Target: DUF188 domain-containing protein, from Bacillota; its sequence, possibly one domain of the full protein, is MIIYVDGDSCPVISIIKNICEKKGIEYMVVKDFCHELNLPEENCVTVDSEKDSADLFIANRIEDGDFLITNDMGLASVVLGKDVTVINFYGEIINEYNVNAFLFQRHISQRERKNNIYRIRHKKRSQQNDDDFERVLLSKLTGGKYEA
Starting design, a 64-residue minibinder and the first baseline: QRRMTEEEVEEFERDFEQFIRKQLELARKLRRRGRFTPESFRRFLRIRFRAMELAAEILDEFKQ

The predicted pose of the binder on its target:
Amino acid sequence: MIIYVDGDSCPVISIIKNICEKKGIEYMVVKDFCHELNLPEENCVTVDSEKDSADLFIANRIEDGDFLITNDMGLASVVLGKDVTVINFYGEIINEYNVNAFLFQRHISQRERKNNIYRIRHKKRSQQNDDDFERVLLSKLTGGKYEA
Amino acid sequence: QRRMTEEEVEEFERDFEQFIRKQLELARKLRRRGRFTPESFRRFLRIRFRAMELAAEILDEFKQ
Repeated sequence: MIIYVDGDSCPVISIIKNICEKKGIEYMVVKDFCHELNLPEENCVTVDSEKDSADLFIANRIEDGDFLITNDMGLASVVLGKDVTVINFYGEIINEYNVNAFLFQRHISQRERKNNIYRIRHKKRSQQNDDDFERVLLSKLTGGKYEA
Repeated sequence: QRRMTEEEVEEFERDFEQFIRKQLELARKLRRRGRFTPESFRRFLRIRFRAMELAAEILDEFKQ
């Protein structure tokens, strides 16, 4: 099991690092410049900034049982063809039933957008968003199983 | 009945067309690399069918 992180504008990299190091879980941050991250070199992959390089890298490597941390719902929709756990930067679980609503939310009627208030209410990221993400990631990593 | 303006429809059509093109291009690259099992390809298709159904629903809100 590997946690893939779409590293572009990802505010939760330190949370992922700390959890993975504590639990002995492999993770890989994928972004255009790894130089400013406080990460081991083996946990960050620099990809060219050409179109879709990070998407192809992740989608080509990710496998059943892996995790993807991303706010890119286009990428999420591709990897959900496999049995992958997708969590956005706010700790929301993305699955085959809700991914298209996230993708096209700006075009969905006002009535349906009320159900998406959870993201719009918080224009600035807060500690609550970090706490929510951490709680959800930990919950999914245990999956109702005992921690070793 | 009339929930979208012509400008809103054009914007949606452009976004949806761009989405479909990017998805097909990525899928083609993944197929060449052998990254689909029969099950994962069926799920991939199912998600796209749901996107097309949602698109039809969005566009139907424009019609009277």

Everything reported here, structures and outcomes alike, is computed by a model; nothing has been measured in a laboratory.

## Trial 1: Ile58Val

The substitution Ile58Val, on the binder's second helix, is computed to be unfavorable against the starting design. Ile58 lies at the margin of the interface, lightly touching the target's Phe104 and His107. Val58 keeps a light touch on His107, loses Phe104 and grazes Glu112 instead. Elsewhere, the binder's Ile47 and Arg50 gain packing on the target's Ser77 and Glu96, while its Glu57 comes near Glu112, a like charge. Valine is smaller than isoleucine, so a loss of nonpolar surface probably contributes. The baseline stays as it was.

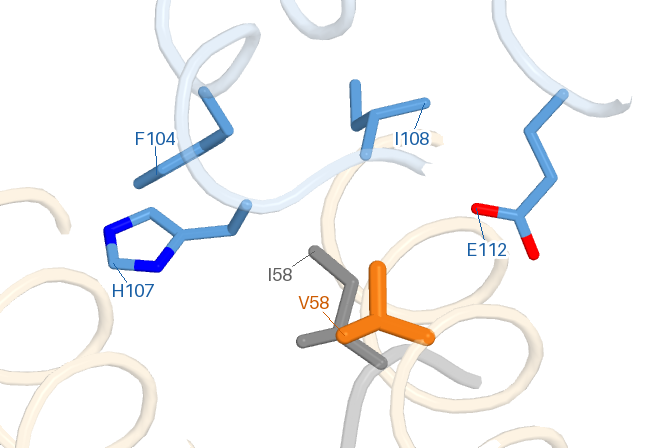
Ile58Val in close-up, with the old side chain in gray, the new one in orange and the target's Phe104, His107, Ile108 and Glu112 in blue. Only one of the repeated predictions is pictured each time, with dashes for its possible hydrogen bonds; the text follows the consensus of the predictions, so the two can differ.

## Trial 2: Phe44Ala

Phe44Ala, also on helix 2, is computed to be unfavorable. In the baseline, Phe44 packs against the target's Val78, one nonpolar side chain on another. Ala44 gives that up and only grazes Gly81. The binder's Glu11 picks up packing on the target's Arg106, and Glu57 again sits near the like-charged Glu112. The likely cost is the large nonpolar surface that alanine cannot replace. The starting design remains the baseline.

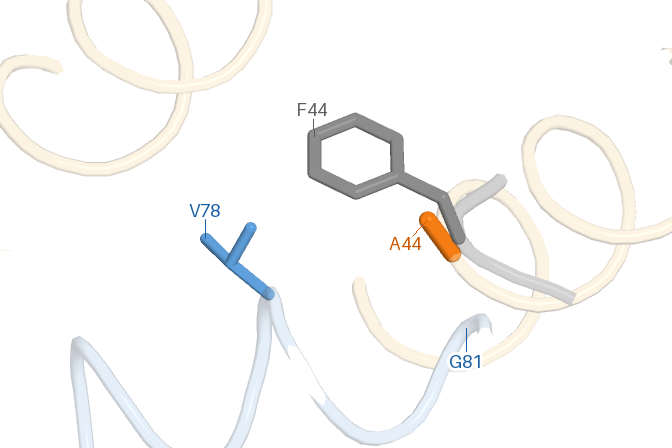
Phe44Ala in close-up, with the target's Val78 and Gly81.

## Trial 3: Arg33Asn

Arg33Asn, near the end of helix 1, is computed to be unfavorable, although the contacts alone would not suggest it. Arg33 only skims the target's Leu56 and Asn60, whereas Asn33 forms a hydrogen bond with Asn60. One possible reason is the loss of arginine's positive charge, since the acidic Asp52 belongs to the same part of the target, but no salt bridge is seen in the baseline to confirm it. The baseline does not change.

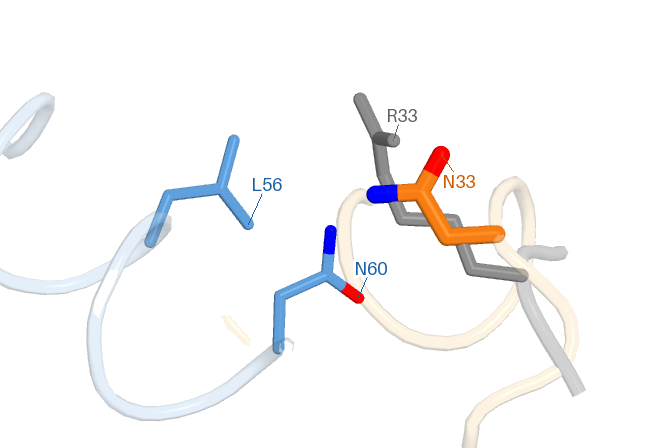
Arg33Asn in close-up, with the target's Leu56 and Asn60.

## Trial 4: Arg35Leu

With Arg35Leu, in the loop between the helices, the change is computed to be strongly unfavorable. Arg35 does several jobs: its side chain hydrogen-bonds to the backbone of the target's Asn60, packs on that residue and forms a salt bridge with Glu63. It also sits near Lys82, a like charge. Leu35 retains only the packing on Asn60, and the binder's neighboring Leu30 loses its own contact there. Leucine can supply neither the charge nor the hydrogen bond, which probably accounts for much of the drop. The baseline still has Arg35.

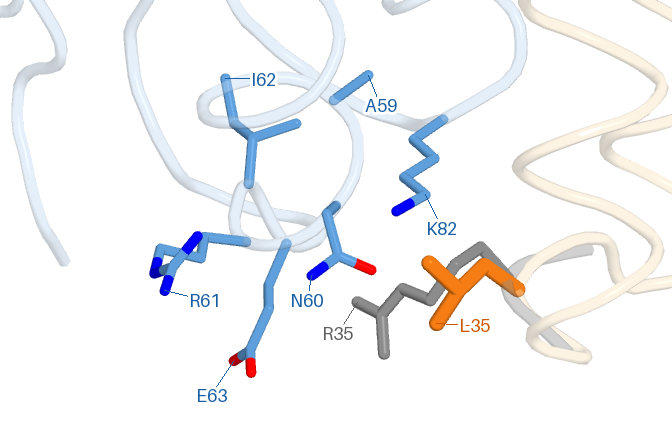
Arg35Leu in close-up, with the target's Ala59, Asn60, Arg61, Ile62, Glu63 and Lys82.

## Trial 5: Ile47Val

Ile47Val, on helix 2, is computed to be unfavorable. Ile47 packs on the target's Leu80 and Glu96, and its backbone hydrogen-bonds to Asn100. Val47 keeps the backbone bond and the Glu96 contact but exchanges Leu80 for Ser77. That swaps a nonpolar partner for a small polar one, and the shorter side chain is a plausible cause. The starting design is kept as the baseline.

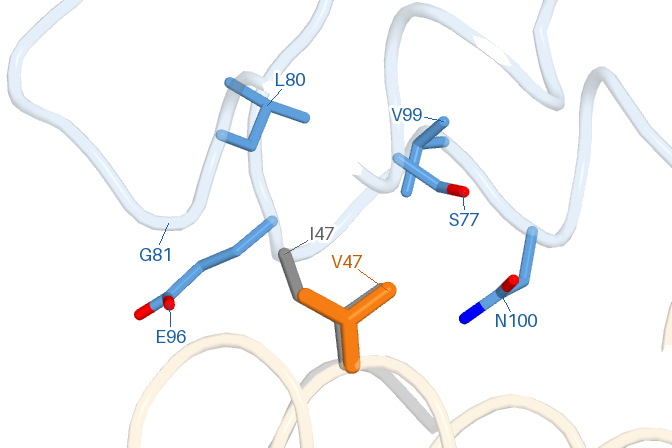
Ile47Val in close-up, with the target's Ser77, Leu80, Gly81, Glu96, Val99 and Asn100.

## Trial 6: Gln23Leu

Gln23Leu, in the middle of helix 1, is computed to be strongly unfavorable. The side chain of Gln23 hydrogen-bonds to the backbone of the target's Gly74 and also to Ser77. For the leucine variant, the model cannot settle on a binding pose it trusts, so any new contacts cannot be read. Leucine has no polar group to offer at this spot, which may be why the substitution fares so poorly. Gln23 stays in the baseline.

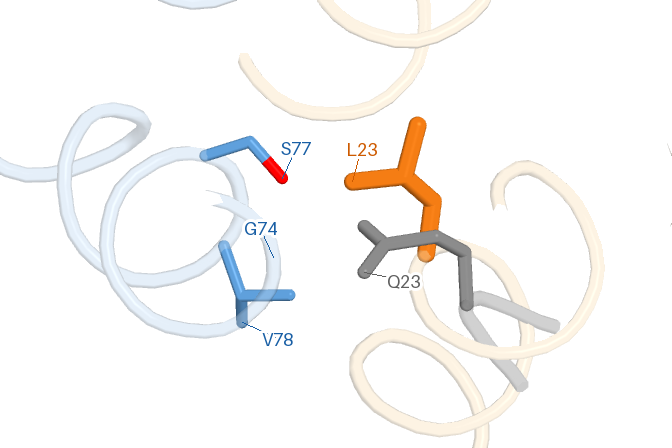
Gln23Leu in close-up, the variant laid onto the earlier design's pose, with the target's Gly74, Ser77 and Val78.

## Trial 7: Leu30Phe

Leu30Phe, toward the end of helix 1, is computed to be unfavorable. Leu30 packs on the target's Ala59 and Asn60. Phe30 holds on to Ala59 but turns from Asn60 to Val78. Further away, the binder's Arg43 gains packing on the target's Glu96, while Glu11 loses its packing on His107. The contacts are traded more than lost, so they give no clear explanation; the bulkier ring may simply fit less well. The baseline is unchanged.

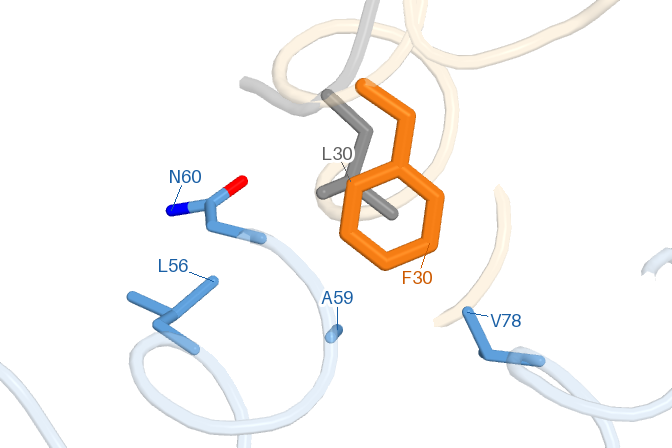
Leu30Phe in close-up, with the target's Leu56, Ala59, Asn60 and Val78.

## Trial 8: Phe44Arg

Phe44Arg returns to the helix 2 position that faces the target's Val78, and it is computed to be unfavorable. Arg44 still packs on Val78. Around it, the binder's Phe19 gains packing on Ser77, Ser40 gains packing on Gly81, and the side chain of Arg43 hydrogen-bonds to the backbone of Lys82. Ile47, however, loses Leu80. A likely drawback is a charged side chain set against a nonpolar one, a cost the extra contacts don't appear to repay. Phe44 remains in the baseline.

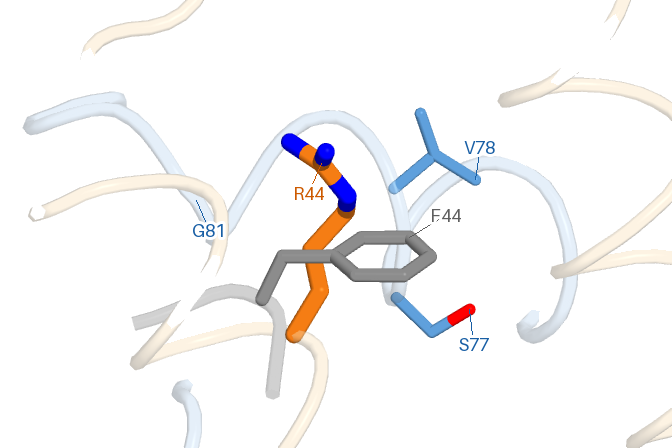
Phe44Arg in close-up, with the target's Ser77, Val78 and Gly81.

## Trial 9: Arg43Tyr

Arg43Tyr, one position earlier on helix 2, is computed to be strongly unfavorable. In the baseline, Arg43 packs on the target's Gly81. With tyrosine there, the predicted complex has no dependable pose, so what Tyr43 would touch is unknown. The substitution removes a positive charge from a region of the target that includes the acidic Glu96, and that may matter, though the baseline shows no salt bridge from Arg43. The starting design stays the baseline.

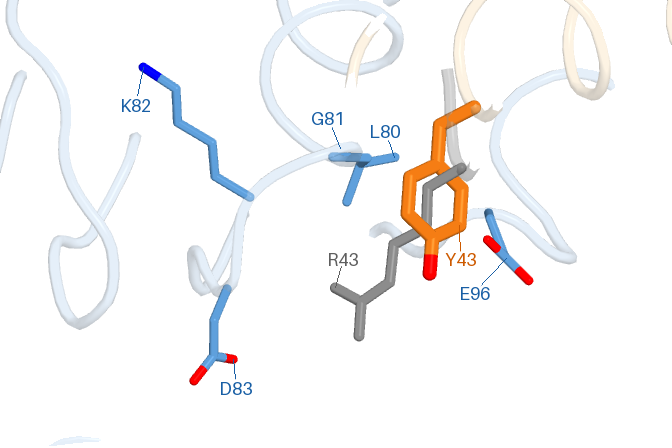
Arg43Tyr in close-up, with the target's Leu80, Gly81, Lys82, Asp83 and Glu96.

## Trial 10: Glu61Ala

Glu61Ala, near the end of helix 2, is computed to be unfavorable. Glu61 has no steady contact with the target in the baseline, and Ala61 does no more than graze Arg111. The contacts therefore say little about the result. Removing a negative charge close to the positively charged Arg111 is one plausible reason. The baseline keeps Glu61.

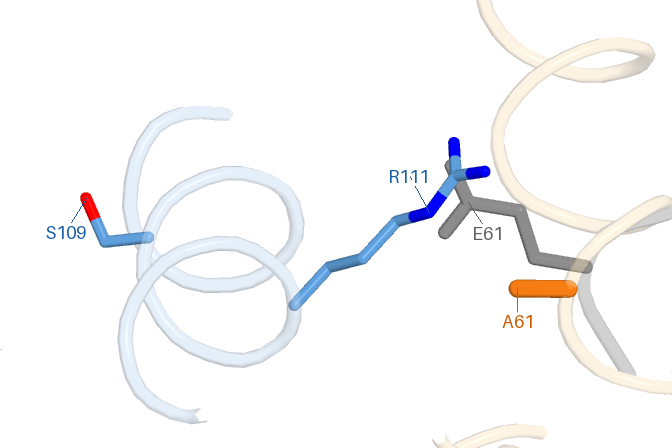
Glu61Ala in close-up, with the target's Ser109 and Arg111.

## Trial 11: Gln23His

Gln23His, at the helix 1 position next to the target's Gly74 and Ser77, is computed to be roughly neutral. His23 gives up both of glutamine's hydrogen bonds and packs on Gly74 and Val78 instead. Other parts of the binder shift too: the backbone of Arg35 hydrogen-bonds to Lys82, Phe36 packs on Lys82, and the side chain of Ser40 bonds to the backbone of Gly81, while Lys29 loses Leu56. Unlike leucine, histidine is still polar, which may help it be tolerated. With no clear gain, the baseline stays put.

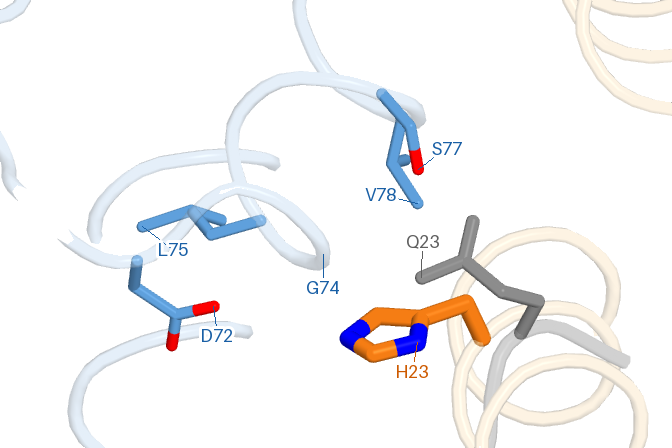
Gln23His in close-up, with the target's Asp72, Gly74, Leu75, Ser77 and Val78.

## Trial 12: Arg43Phe

Arg43Phe is computed to be strongly unfavorable. This time the pose can be read, and Phe43 touches more of the target than Arg43 does, packing on Leu80 and Glu96 as well as Gly81. The binder's Ile47 loses its own packing on Leu80. Like tyrosine, phenylalanine lacks arginine's positive charge, which could be the shared weakness, but the contacts don't account for so large a drop. Arg43 stays in the baseline.

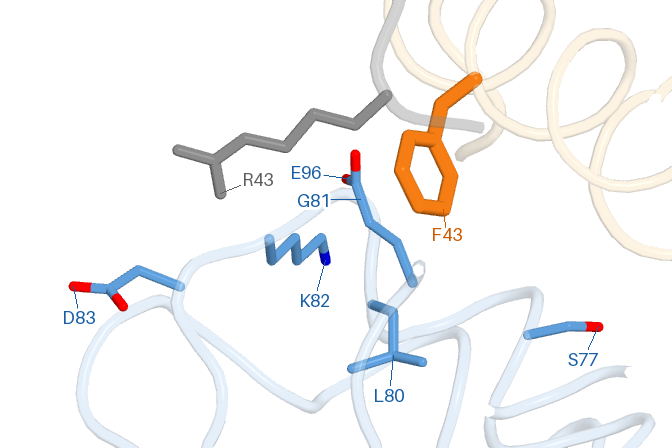
Arg43Phe in close-up, with the target's Ser77, Leu80, Gly81, Lys82, Asp83 and Glu96.

## Trial 13: Ser40Gln

Ser40Gln, at the start of helix 2, is computed to be favorable. Ser40 only skims the target's Gly81 and Lys82. Gln40 packs on both and adds a hydrogen bond with Asp64. Nearby, the backbone of the binder's Arg35 now hydrogen-bonds to Lys82, Phe36 packs on Lys82, and Gln23 packs on Val78. Glutamine is longer than serine and still polar, so extra reach is a reasonable explanation. The design with Gln40 becomes the new baseline.

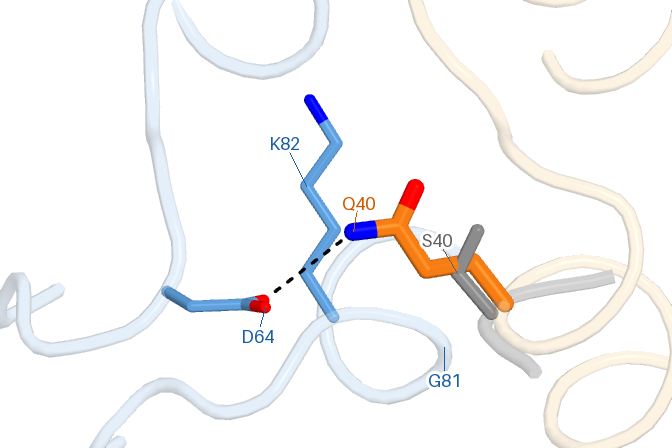
Ser40Gln in close-up, with the target's Asp64, Gly81 and Lys82.

## Trial 14: Ala51Tyr

Made on the Gln40 design, Ala51Tyr, in the middle of helix 2, is computed to be unfavorable. Ala51 packs on the target's Asn100. Tyr51 does far more locally: it packs on Asn100, Leu103 and Phe104 and hydrogen-bonds to His107. The binder's Glu8 also gains a salt bridge with Arg111, and Leu54 packs on Phe104. In exchange, Asp15 loses its salt bridge with Arg106 and its hydrogen bond to His107, and Phe16 loses Phe104. The large ring may be crowding out contacts made by helix 1. The baseline keeps Ala51.

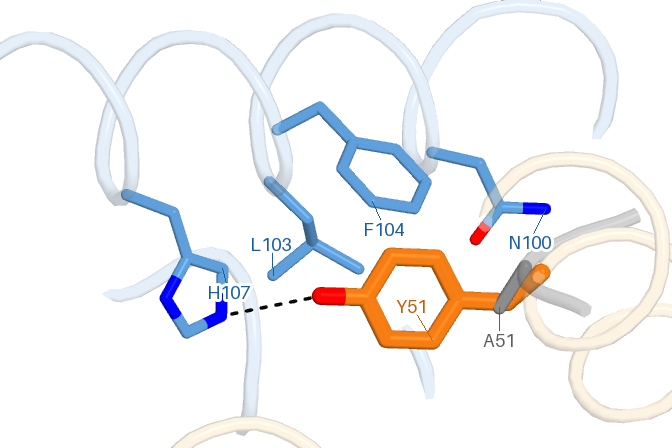
Ala51Tyr in close-up, with the target's Asn100, Leu103, Phe104 and His107.

## Trial 15: Leu26Met

Leu26Met, on helix 1, is computed to be favorable against the Gln40 design. Leu26 packs on the target's Leu56, Ala59 and Val78; Met26 keeps Leu56 and Val78 and trades Ala59 for Asp55. Elsewhere, the binder's Arg33 gives up packing on Leu56 and forms a salt bridge with Asp52, Glu61 hydrogen-bonds to Ser109, and Glu57 comes near the like-charged Glu112. Methionine is nonpolar like leucine but longer and more flexible, which may suit this surface. The baseline now carries both Gln40 and Met26.

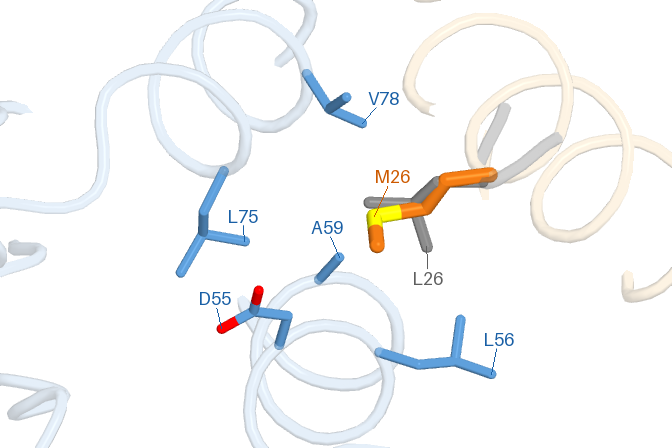
Leu26Met in close-up, with the target's Asp55, Leu56, Ala59, Leu75 and Val78.

## Trial 16: Phe44Tyr

Phe44Tyr, on helix 2, is computed to be strongly unfavorable. Tyr44 packs on the target's Val78 just as Phe44 does. The differences lie nearby: the binder's Met26 exchanges Leu56 for Ala59, and Arg48 loses a hydrogen bond to Asn100. Tyrosine's added hydroxyl puts a polar group in a nonpolar setting, a possible penalty, yet the contacts don't explain why the drop is so large. Phe44 stays in the baseline.

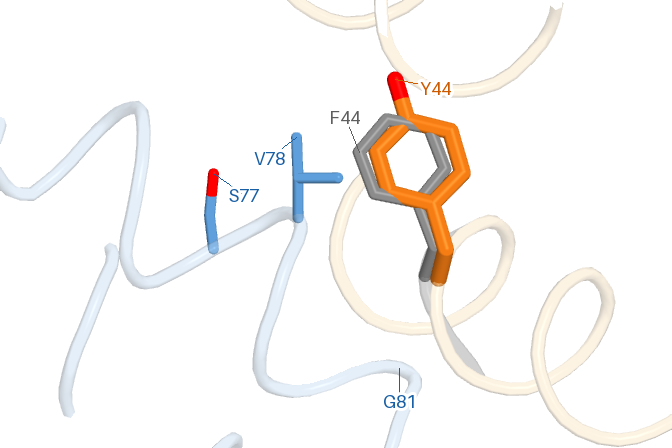
Phe44Tyr in close-up, with the target's Ser77, Val78 and Gly81.

## Trial 17: Ile58Met

Ile58Met, toward the end of helix 2, is computed to be about neutral. In the current baseline Ile58 packs on the target's His107; Met58 does the same and adds Ile108. The binder's Glu8 gains a salt bridge with Lys114, Asp15 packs on His107, and Phe44 packs on Ser77. Glu57 is no longer near Glu112, but Glu61 loses its hydrogen bond to Ser109. Methionine preserves the nonpolar bulk that valine reduces, which fits the milder result. The baseline is retained.

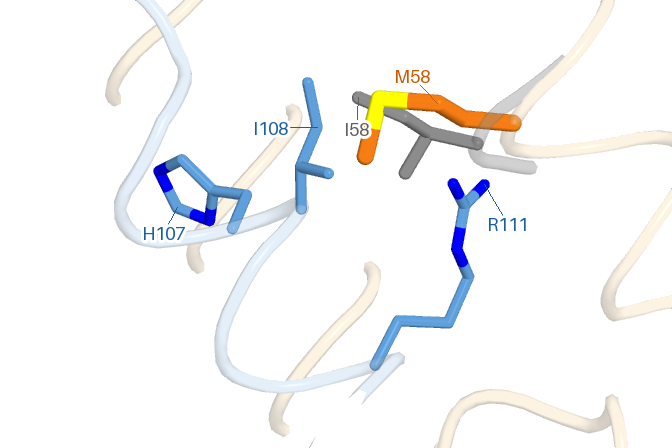
Ile58Met in close-up, with the target's His107, Ile108 and Arg111.

## The final design

The best design overall is the starting sequence with Ser40Gln and Leu26Met. Taken together, the two are computed to be strongly favorable relative to the start.

Final design: QRRMTEEEVEEFERDFEQFIRKQLEMARKLRRRGRFTPEQFRRFLRIRFRAMELAAEILDEFKQ

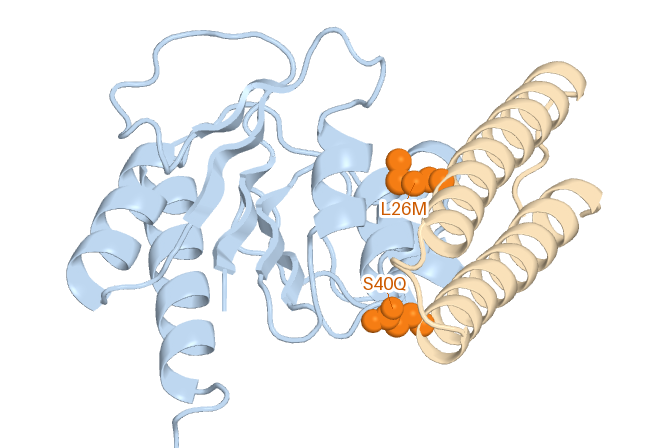
The whole final complex, with the target in pale blue, the binder in pale orange and the side chains that differ from the start as orange spheres.

## What this target wants from a binder

The predictions favor a nonpolar center with polar and charged residues placed around it. At position 44, facing the target's Val78, they favor phenylalanine: alanine, arginine and tyrosine all do worse. Position 26 favors a nonpolar side chain, with methionine ahead of leucine. Isoleucine at 47 and leucine at 30 each beat the one alternative tried. At 58, isoleucine and methionine are about equal, and the smaller valine is worse.

Polar positions need the right group. Arg35, which reaches the target's Asn60 and Glu63, should not become leucine. Arg43 should not become an aromatic residue, even one that gains contacts. Position 23 accepts glutamine or histidine but not leucine, and position 40 benefits from glutamine's length. Arg33 and Glu61 are also best kept, though their contacts explain this less well.

Helix 1 also places Glu11 and Asp15 against the target's Arg106, and Phe12, Phe16 and Phe19 against its Phe104. None of these was varied, so their importance is inferred from contacts alone.

What to avoid is trimming nonpolar side chains, putting polar or charged groups against Val78, and adding bulk at position 51, where tyrosine's new contacts come with losses on helix 1. More contacts do not guarantee a better prediction.